Researcher: The target is a bacterial N-acetyltransferase domain-containing protein.

Target sequence: MEFISNRLIMSKISLIHQSLFHTLHTDPTVISLCFDEPTLAEINAKFESRLKPWDPTSSDWLCLVVTHQCTGEYVGITGFCLKDNIAEVGFMFLPQYQGFGYATESLMALLEYSKQHLGINHYSAVVTEGNVNSERVLVKSGFTLTQIVPDAYEIGGKQYCDHIYHLNNTISL

Starting minibinder: MKKLTAEEYVKVLREYLEFNGSISTEALKQFLDEAIENAGKEVLELILEAKFNNPTIEKLAKEYLKQ

The predicted pose of the binder on its target:
């Protein structure tokens, strides 16, 4: 699976992306409002799950590496977990590649590919309260906040609300 | 898209095993398919020469050489 946007290539994660995946899951500025720093064993298990072949019947996450077309550099990951015809999206970008619109560009390309080639029209996202950058990406991509779940998650010993976003992308054109 | 050399693919496999201790047969098949497509079958000989001390790796690399 591979598709492009104006500046980016999205391609299925493979074993060669282990360093990128590890860096994204251990960089404090990337994970501070997502989860506590995982153990190496937890990162490895997650990576192994993402390596599996993916099709619309898979219960695992579809994980795509976001590569800059001109430089060949890996800038992040994007993808979703499909359950009951709702795709829960997620994305993580290296700090040096934040602020260039790559998260929004790649997410919009993923939504377009998923609608046209996979027939997926319903999306969700779960964002920890205070994660303004992720919320901005979701709003720019057409997501709407639909629910706040109190005390849903613990990070660094503190309880946080989850903000649940949805997108229904059924408009024909 | 980055293309790795055969030697770089062997390094990737070694680093993976150092972090994980093992590799599933499915992950190894996907890795070998990618490595052969991008760097050629010489990667299989380099894997066998690298002495991973892993029976699954030896078996699959030898099976792939027969194809």
């Amino acid at each position: 699976m591979e598709f492009i946007s104006n500046r980016l290539i999205m391609s299925k994660i493979s074993l060669i992306h282990q360093s990128l995946f590890h860096t994204l899951h251990t960089d404090p500025t990337v994970i501070s409002l997502c989860f506590d720093e995982p153990t190496l064993a937890e990162i490895n298990a997650k990576f192994e799950s993402r390596l599996k072949p993916w099709d619309p019947t898979s219960s695992d996450w579809l994980c795509l590496v976001v590569t800059h077309q001109c430089t060949g550099e890996y800038v992040g990951i994007t993808g979703f977990c499909l359950k009951d015809n709702i795709a829960e999206v997620g994305f993580m970008f290296l700090p040096q590649y934040q602020g260039f619109g790559y998260a929004t560009e790649s997410l919009m390309a993923l939504l377009e590919y998923s609608k046209q080639h996979l027939g997926i029209n319903h999306y969700s996202a779960v964002v920890t309260e205070g994660n303004v950058n992720s919320e901005r990406v979701l709003v720019k991509s057409g997501f709407t906040l639909t629910q706040i779940v109190p005390d849903a998650y613990e990070i660094g010993g503190k309880q946080y609300c989850d903000h649940i976003y949805h997108l229904n992308n059924t408009i024909s054109l | 898209m980055k293309k790795l050399t055969a030697e770089e693919y062997v390094k990737v496999l070694r680093e993976y095993l150092e972090f994980n201790g093992s590799i599933s047969t499915e992950a190894l098949k996907q890795f070998l398919d990618e490595a052969i497509e991008n760097a050629g079958k010489e990667v299989l000989e380099l894997i066998l020469e690298a002495k991973f001390n892993n029976p699954t790796i030896e078996k699959l690399a030898k099976e792939y050489l027969k194809q």

Modeller: All structures and changes in binding discussed here are computed predictions, unconfirmed by measurement.

Researcher: What does E34F, in the binder's second helix, do?

Modeller: It scores far below the starting design. The glutamate hydrogen-bonds to target S14, which a phenylalanine side chain cannot do. Losing that bond may contribute, but the mutant cannot be placed reliably on the target, so its contacts are unknown.

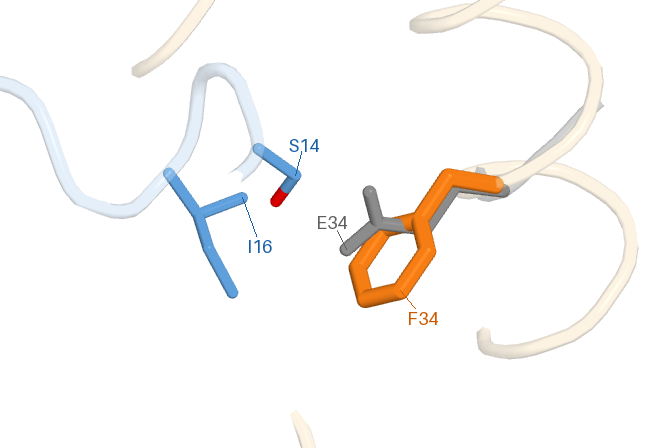
E34F overlaid on the earlier pose near target S14 and I16, with the old side chain gray, the new one orange and target residues blue. Here and below, any dashes link polar atoms that lie close in one sampled model; the discussion ignores those that don't recur across predictions.

Researcher: What about N20S in the first helix with A27I in the second?

Modeller: This pair scores above the start and becomes the current lead. A27 has no stable contact, whereas isoleucine reaches target L15, E48 and L51. At binder position 20, serine gives up asparagine's hydrogen bond to target N44 and only grazes N44 and E48. The added nonpolar packing plausibly outweighs that loss, though neither substitution is tested alone.

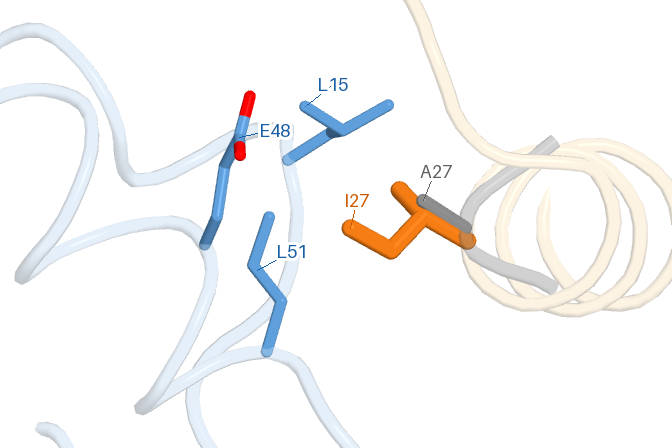
A27I with target L15, E48 and L51.

Researcher: How does E34L fare on that background?

Modeller: It comes in below the current lead. Leucine only brushes target S14 and I16, and the hydrogen bond to S14 is gone. Together with E34F, this suggests that the target's hydroxyl is better served by a polar partner than by a hydrophobic one.

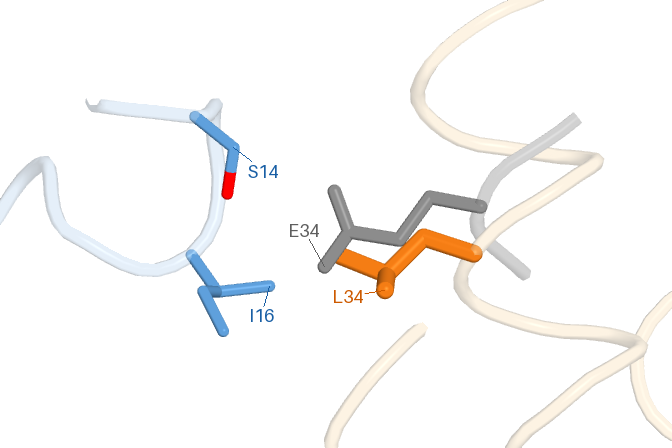
E34L beside target S14 and I16.

Researcher: And V12I in the first helix, combined with I23L in the following loop?

Modeller: The mutant scores below the current lead. Isoleucine 12 lies against target L15 and I16, just as valine does, while position 23 loses its faint contact with L15. Binder E34 gains packing against target I16, yet that does not compensate. These small shifts don't reveal which substitution is responsible.

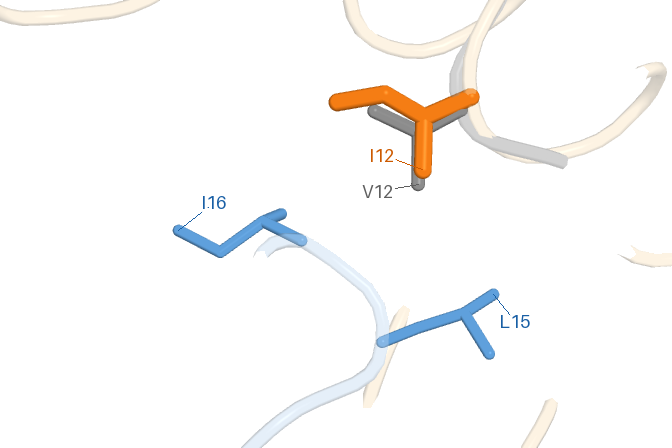
V12I with target L15 and I16.

Researcher: What happens with S22N, in the same loop?

Modeller: It scores about level with the current lead, so serine stays. Neither side chain keeps a contact with the target, which fits an exchange of small polar residues having little effect.

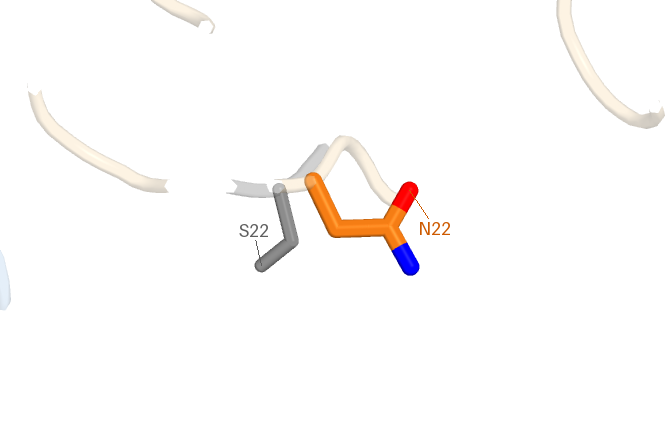
S22N, with no target residue near enough to draw.

Researcher: What does F31W do in the second helix?

Modeller: That one falls far below the current lead. Phenylalanine rests against target L15, and tryptophan reaches both L15 and I16. However, binder L4 and Y9 lose their packing against I16, and binder E34 loses its hydrogen bond to target S14. The larger ring appears to gain its contact at its neighbours' expense.

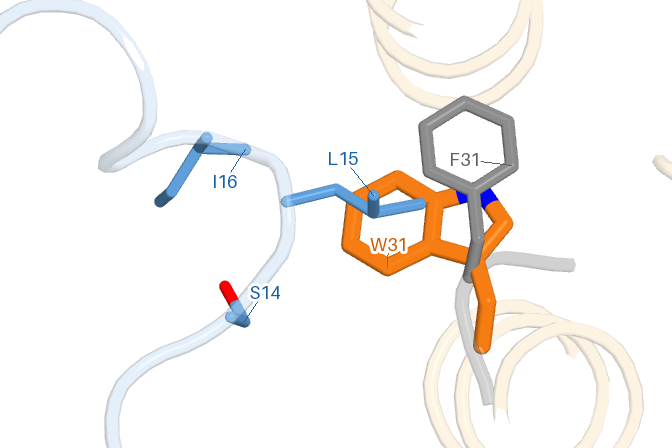
F31W with target S14, L15 and I16.

Researcher: And Q30I, one position earlier?

Modeller: It scores above the current lead and takes its place. Both glutamine and isoleucine sit against P53, in a target loop. With the partner unchanged, the likely gain is chemical: a branched hydrocarbon suits proline's nonpolar ring better than a side chain ending in an amide.

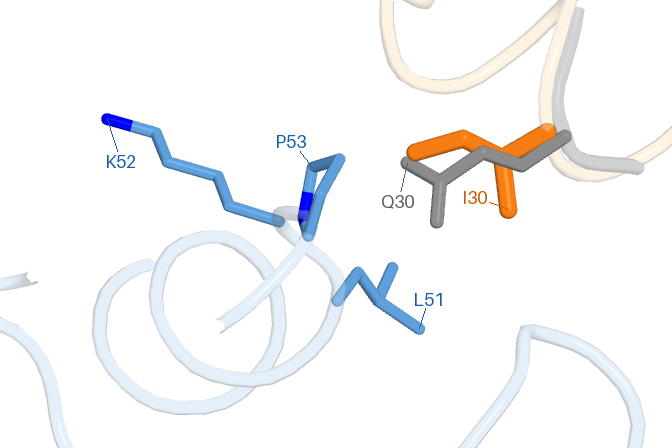
Q30I near target L51, K52 and P53.

Researcher: How do V12M and Y16V do together in the first helix?

Modeller: They land far below the current lead. In the lead, binder V12 meets target L15 and I16, while binder Y16 lies against L15, Q18 and F47 and hydrogen-bonds to E48. The mutant has no dependable bound arrangement. Valine lacks tyrosine's reach and hydroxyl, a plausible cause, but the longer methionine could also contribute.

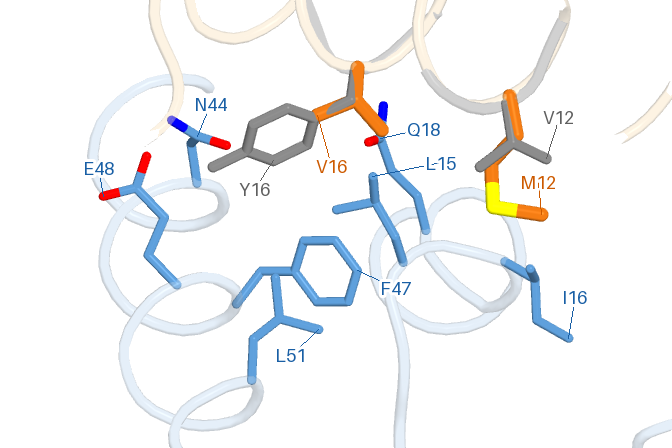
Y16V and V12M overlaid on the earlier pose, with target L15, I16, Q18, F47 and E48 among the residues drawn.

Researcher: What about F19S, further along that helix?

Modeller: This mutant scores above the current lead and is carried forward. Phenylalanine leans on target Q18, whereas serine hydrogen-bonds to Q18 and N44 and also has a backbone hydrogen bond to N44. Binder Y16 gains a backbone hydrogen bond to Q18 too. These target amides seem to prefer a small polar partner to an aromatic ring.

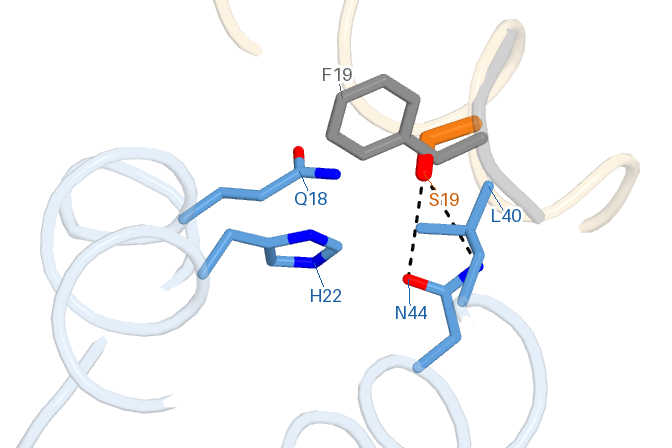
F19S with target Q18, H22, L40 and N44.

Researcher: What comes of E15S with Y16I, also in the first helix?

Modeller: The result is far below the current lead, and the binder's placement becomes uncertain. Binder E15 only skims target Q18, but Y16 now spans target L15, Q18, F47 and L51. Removing that broad aromatic surface is the likelier cause, although the pair doesn't isolate it.

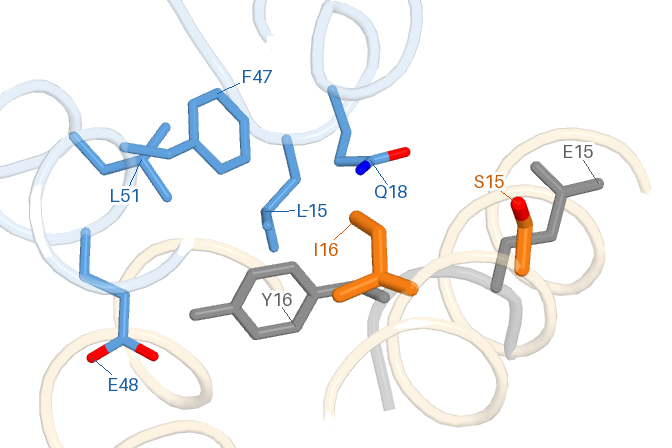
Y16I and E15S with target L15, Q18, F47, E48 and L51.

Researcher: And the charge reversal K29E, in the second helix?

Modeller: It roughly ties with the current lead, and lysine is retained. Neither residue engages the target consistently, so charge at this position seems to matter little.

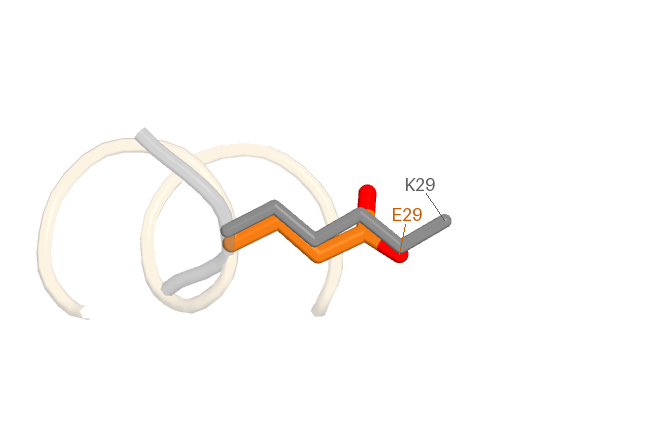
K29E, with no target residue within drawing range.

Researcher: How does E26Y fare in that helix?

Modeller: It scores below the current lead. Glutamate contacts target P53, and tyrosine extends this to K52, but binder Y16 loses its backbone hydrogen bond to target Q18. As with F31W, extra bulk may add local contact while unsettling the fit elsewhere.

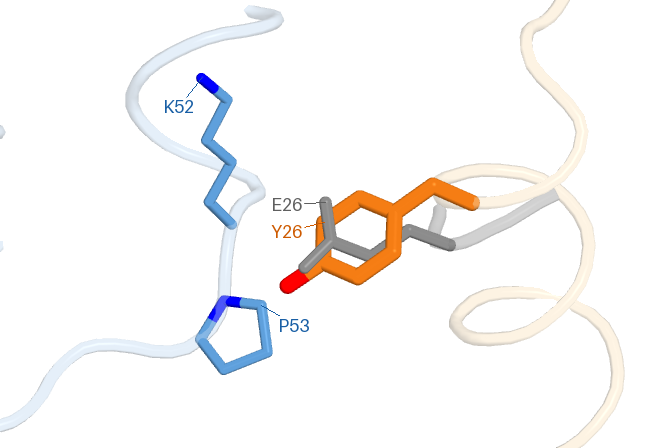
E26Y beside target K52 and P53.

Researcher: What does L13E do in the first helix?

Modeller: It drops far below the current lead, with no trustworthy model of the bound mutant. Leucine makes only a glancing contact with target L15, so lost packing explains little. A charge may be costly beside that hydrophobic residue, or it may disturb the binder's own core.

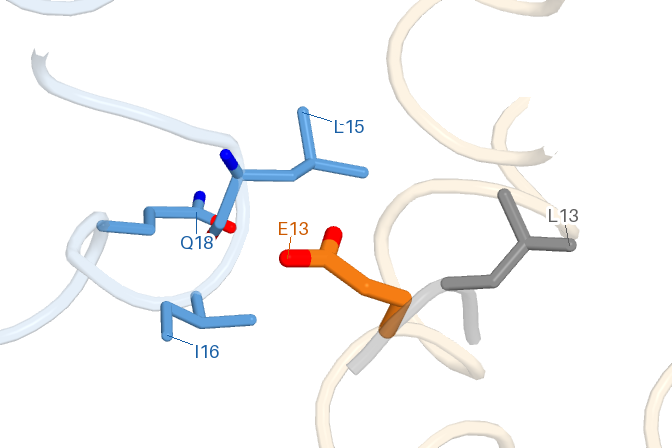
L13E overlaid on the earlier pose near target L15, I16 and Q18.

Researcher: And L13M at the same position?

Modeller: Methionine scores below the current lead. It keeps the same marginal contact with target L15, so the contacts don't explain the decline. The penalty is smaller than glutamate's, suggesting that nonpolar character matters here and that leucine's shape adds something more.

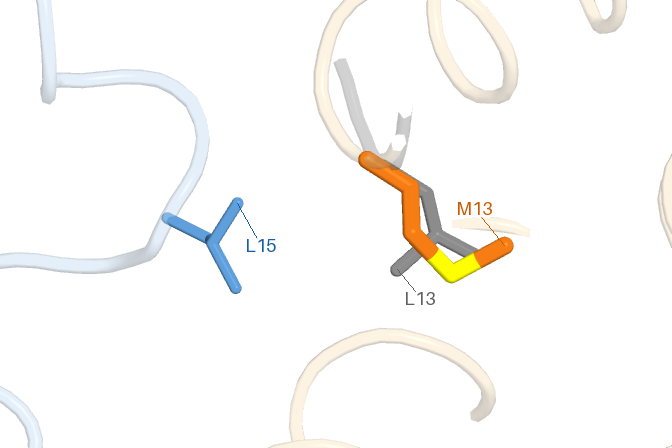
L13M with target L15.

Researcher: What about Y16L in the first helix with E34D in the second?

Modeller: Together they score far below the current lead, and no reliable complex emerges. Leucine replaces the ring that covers target L15, Q18, F47 and L51. Aspartate keeps glutamate's charge but is shorter and may not reach target S14. Either substitution, or both, could account for the fall.

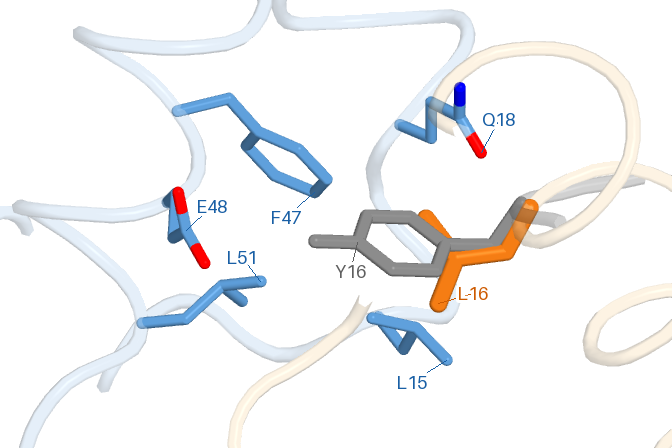
Y16L overlaid on the earlier pose with target L15, Q18, F47, E48 and L51.

Researcher: How do S20A in the first helix and F31G in the second turn out?

Modeller: This mutant sits far below the current lead. Alanine, like serine, hardly meets target N44, while glycine leaves only a trace of phenylalanine's contact with target L15. The missing ring is the probable cause, and glycine can also weaken a helix, but S20A is not ruled out.

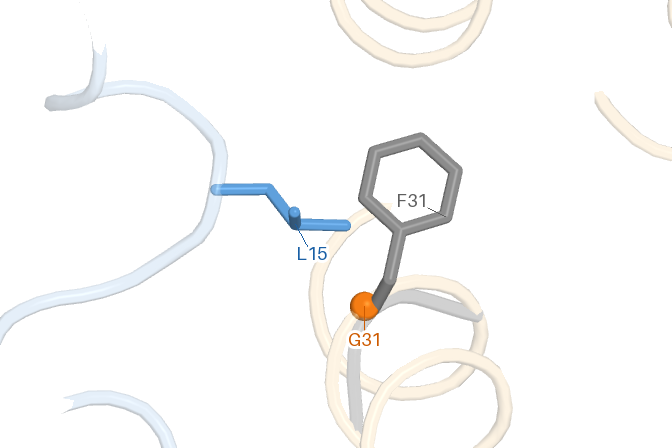
F31G beside target L15.

Researcher: Which design is best overall?

Modeller: The one carrying F19S, N20S, A27I and Q30I. It scores far above the start, and its interface is predicted with confidence.

Final sequence: MKKLTAEEYVKVLREYLESSGSISTEILKIFLDEAIENAGKEVLELILEAKFNNPTIEKLAKEYLKQ

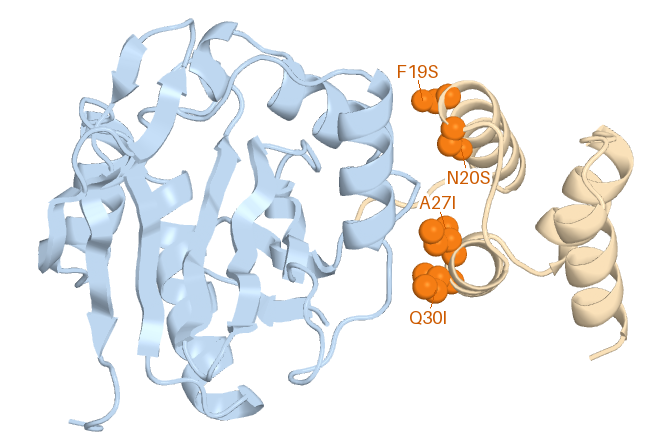
The whole final complex, with the target pale blue, the binder pale orange and side chains that differ from the start as orange spheres.

Researcher: What does this target want from a binder?

Modeller: The predictions favor nonpolar cover for target L15 and I16, supplied by binder L4, Y9, V12, Y16 and F31. Y16 also reaches target Q18, F47 and L51. Every mutant that replaces it scores far below its lead, though each carries a second substitution. Branched hydrophobic side chains appear to suit binder position 27, against target E48 and L51, and position 30, which joins binder E26 against target P53.

Around that packing, the predictions favor hydrogen bonds: serine at binder position 19 for target Q18 and N44, and glutamate at 34 for target S14. They argue against hydrophobic replacements at binder position 34, tyrosine at 26, tryptophan and probably glycine at 31, and replacing L13, especially with a negative charge. Added bulk appears useful only where it leaves the existing fit intact.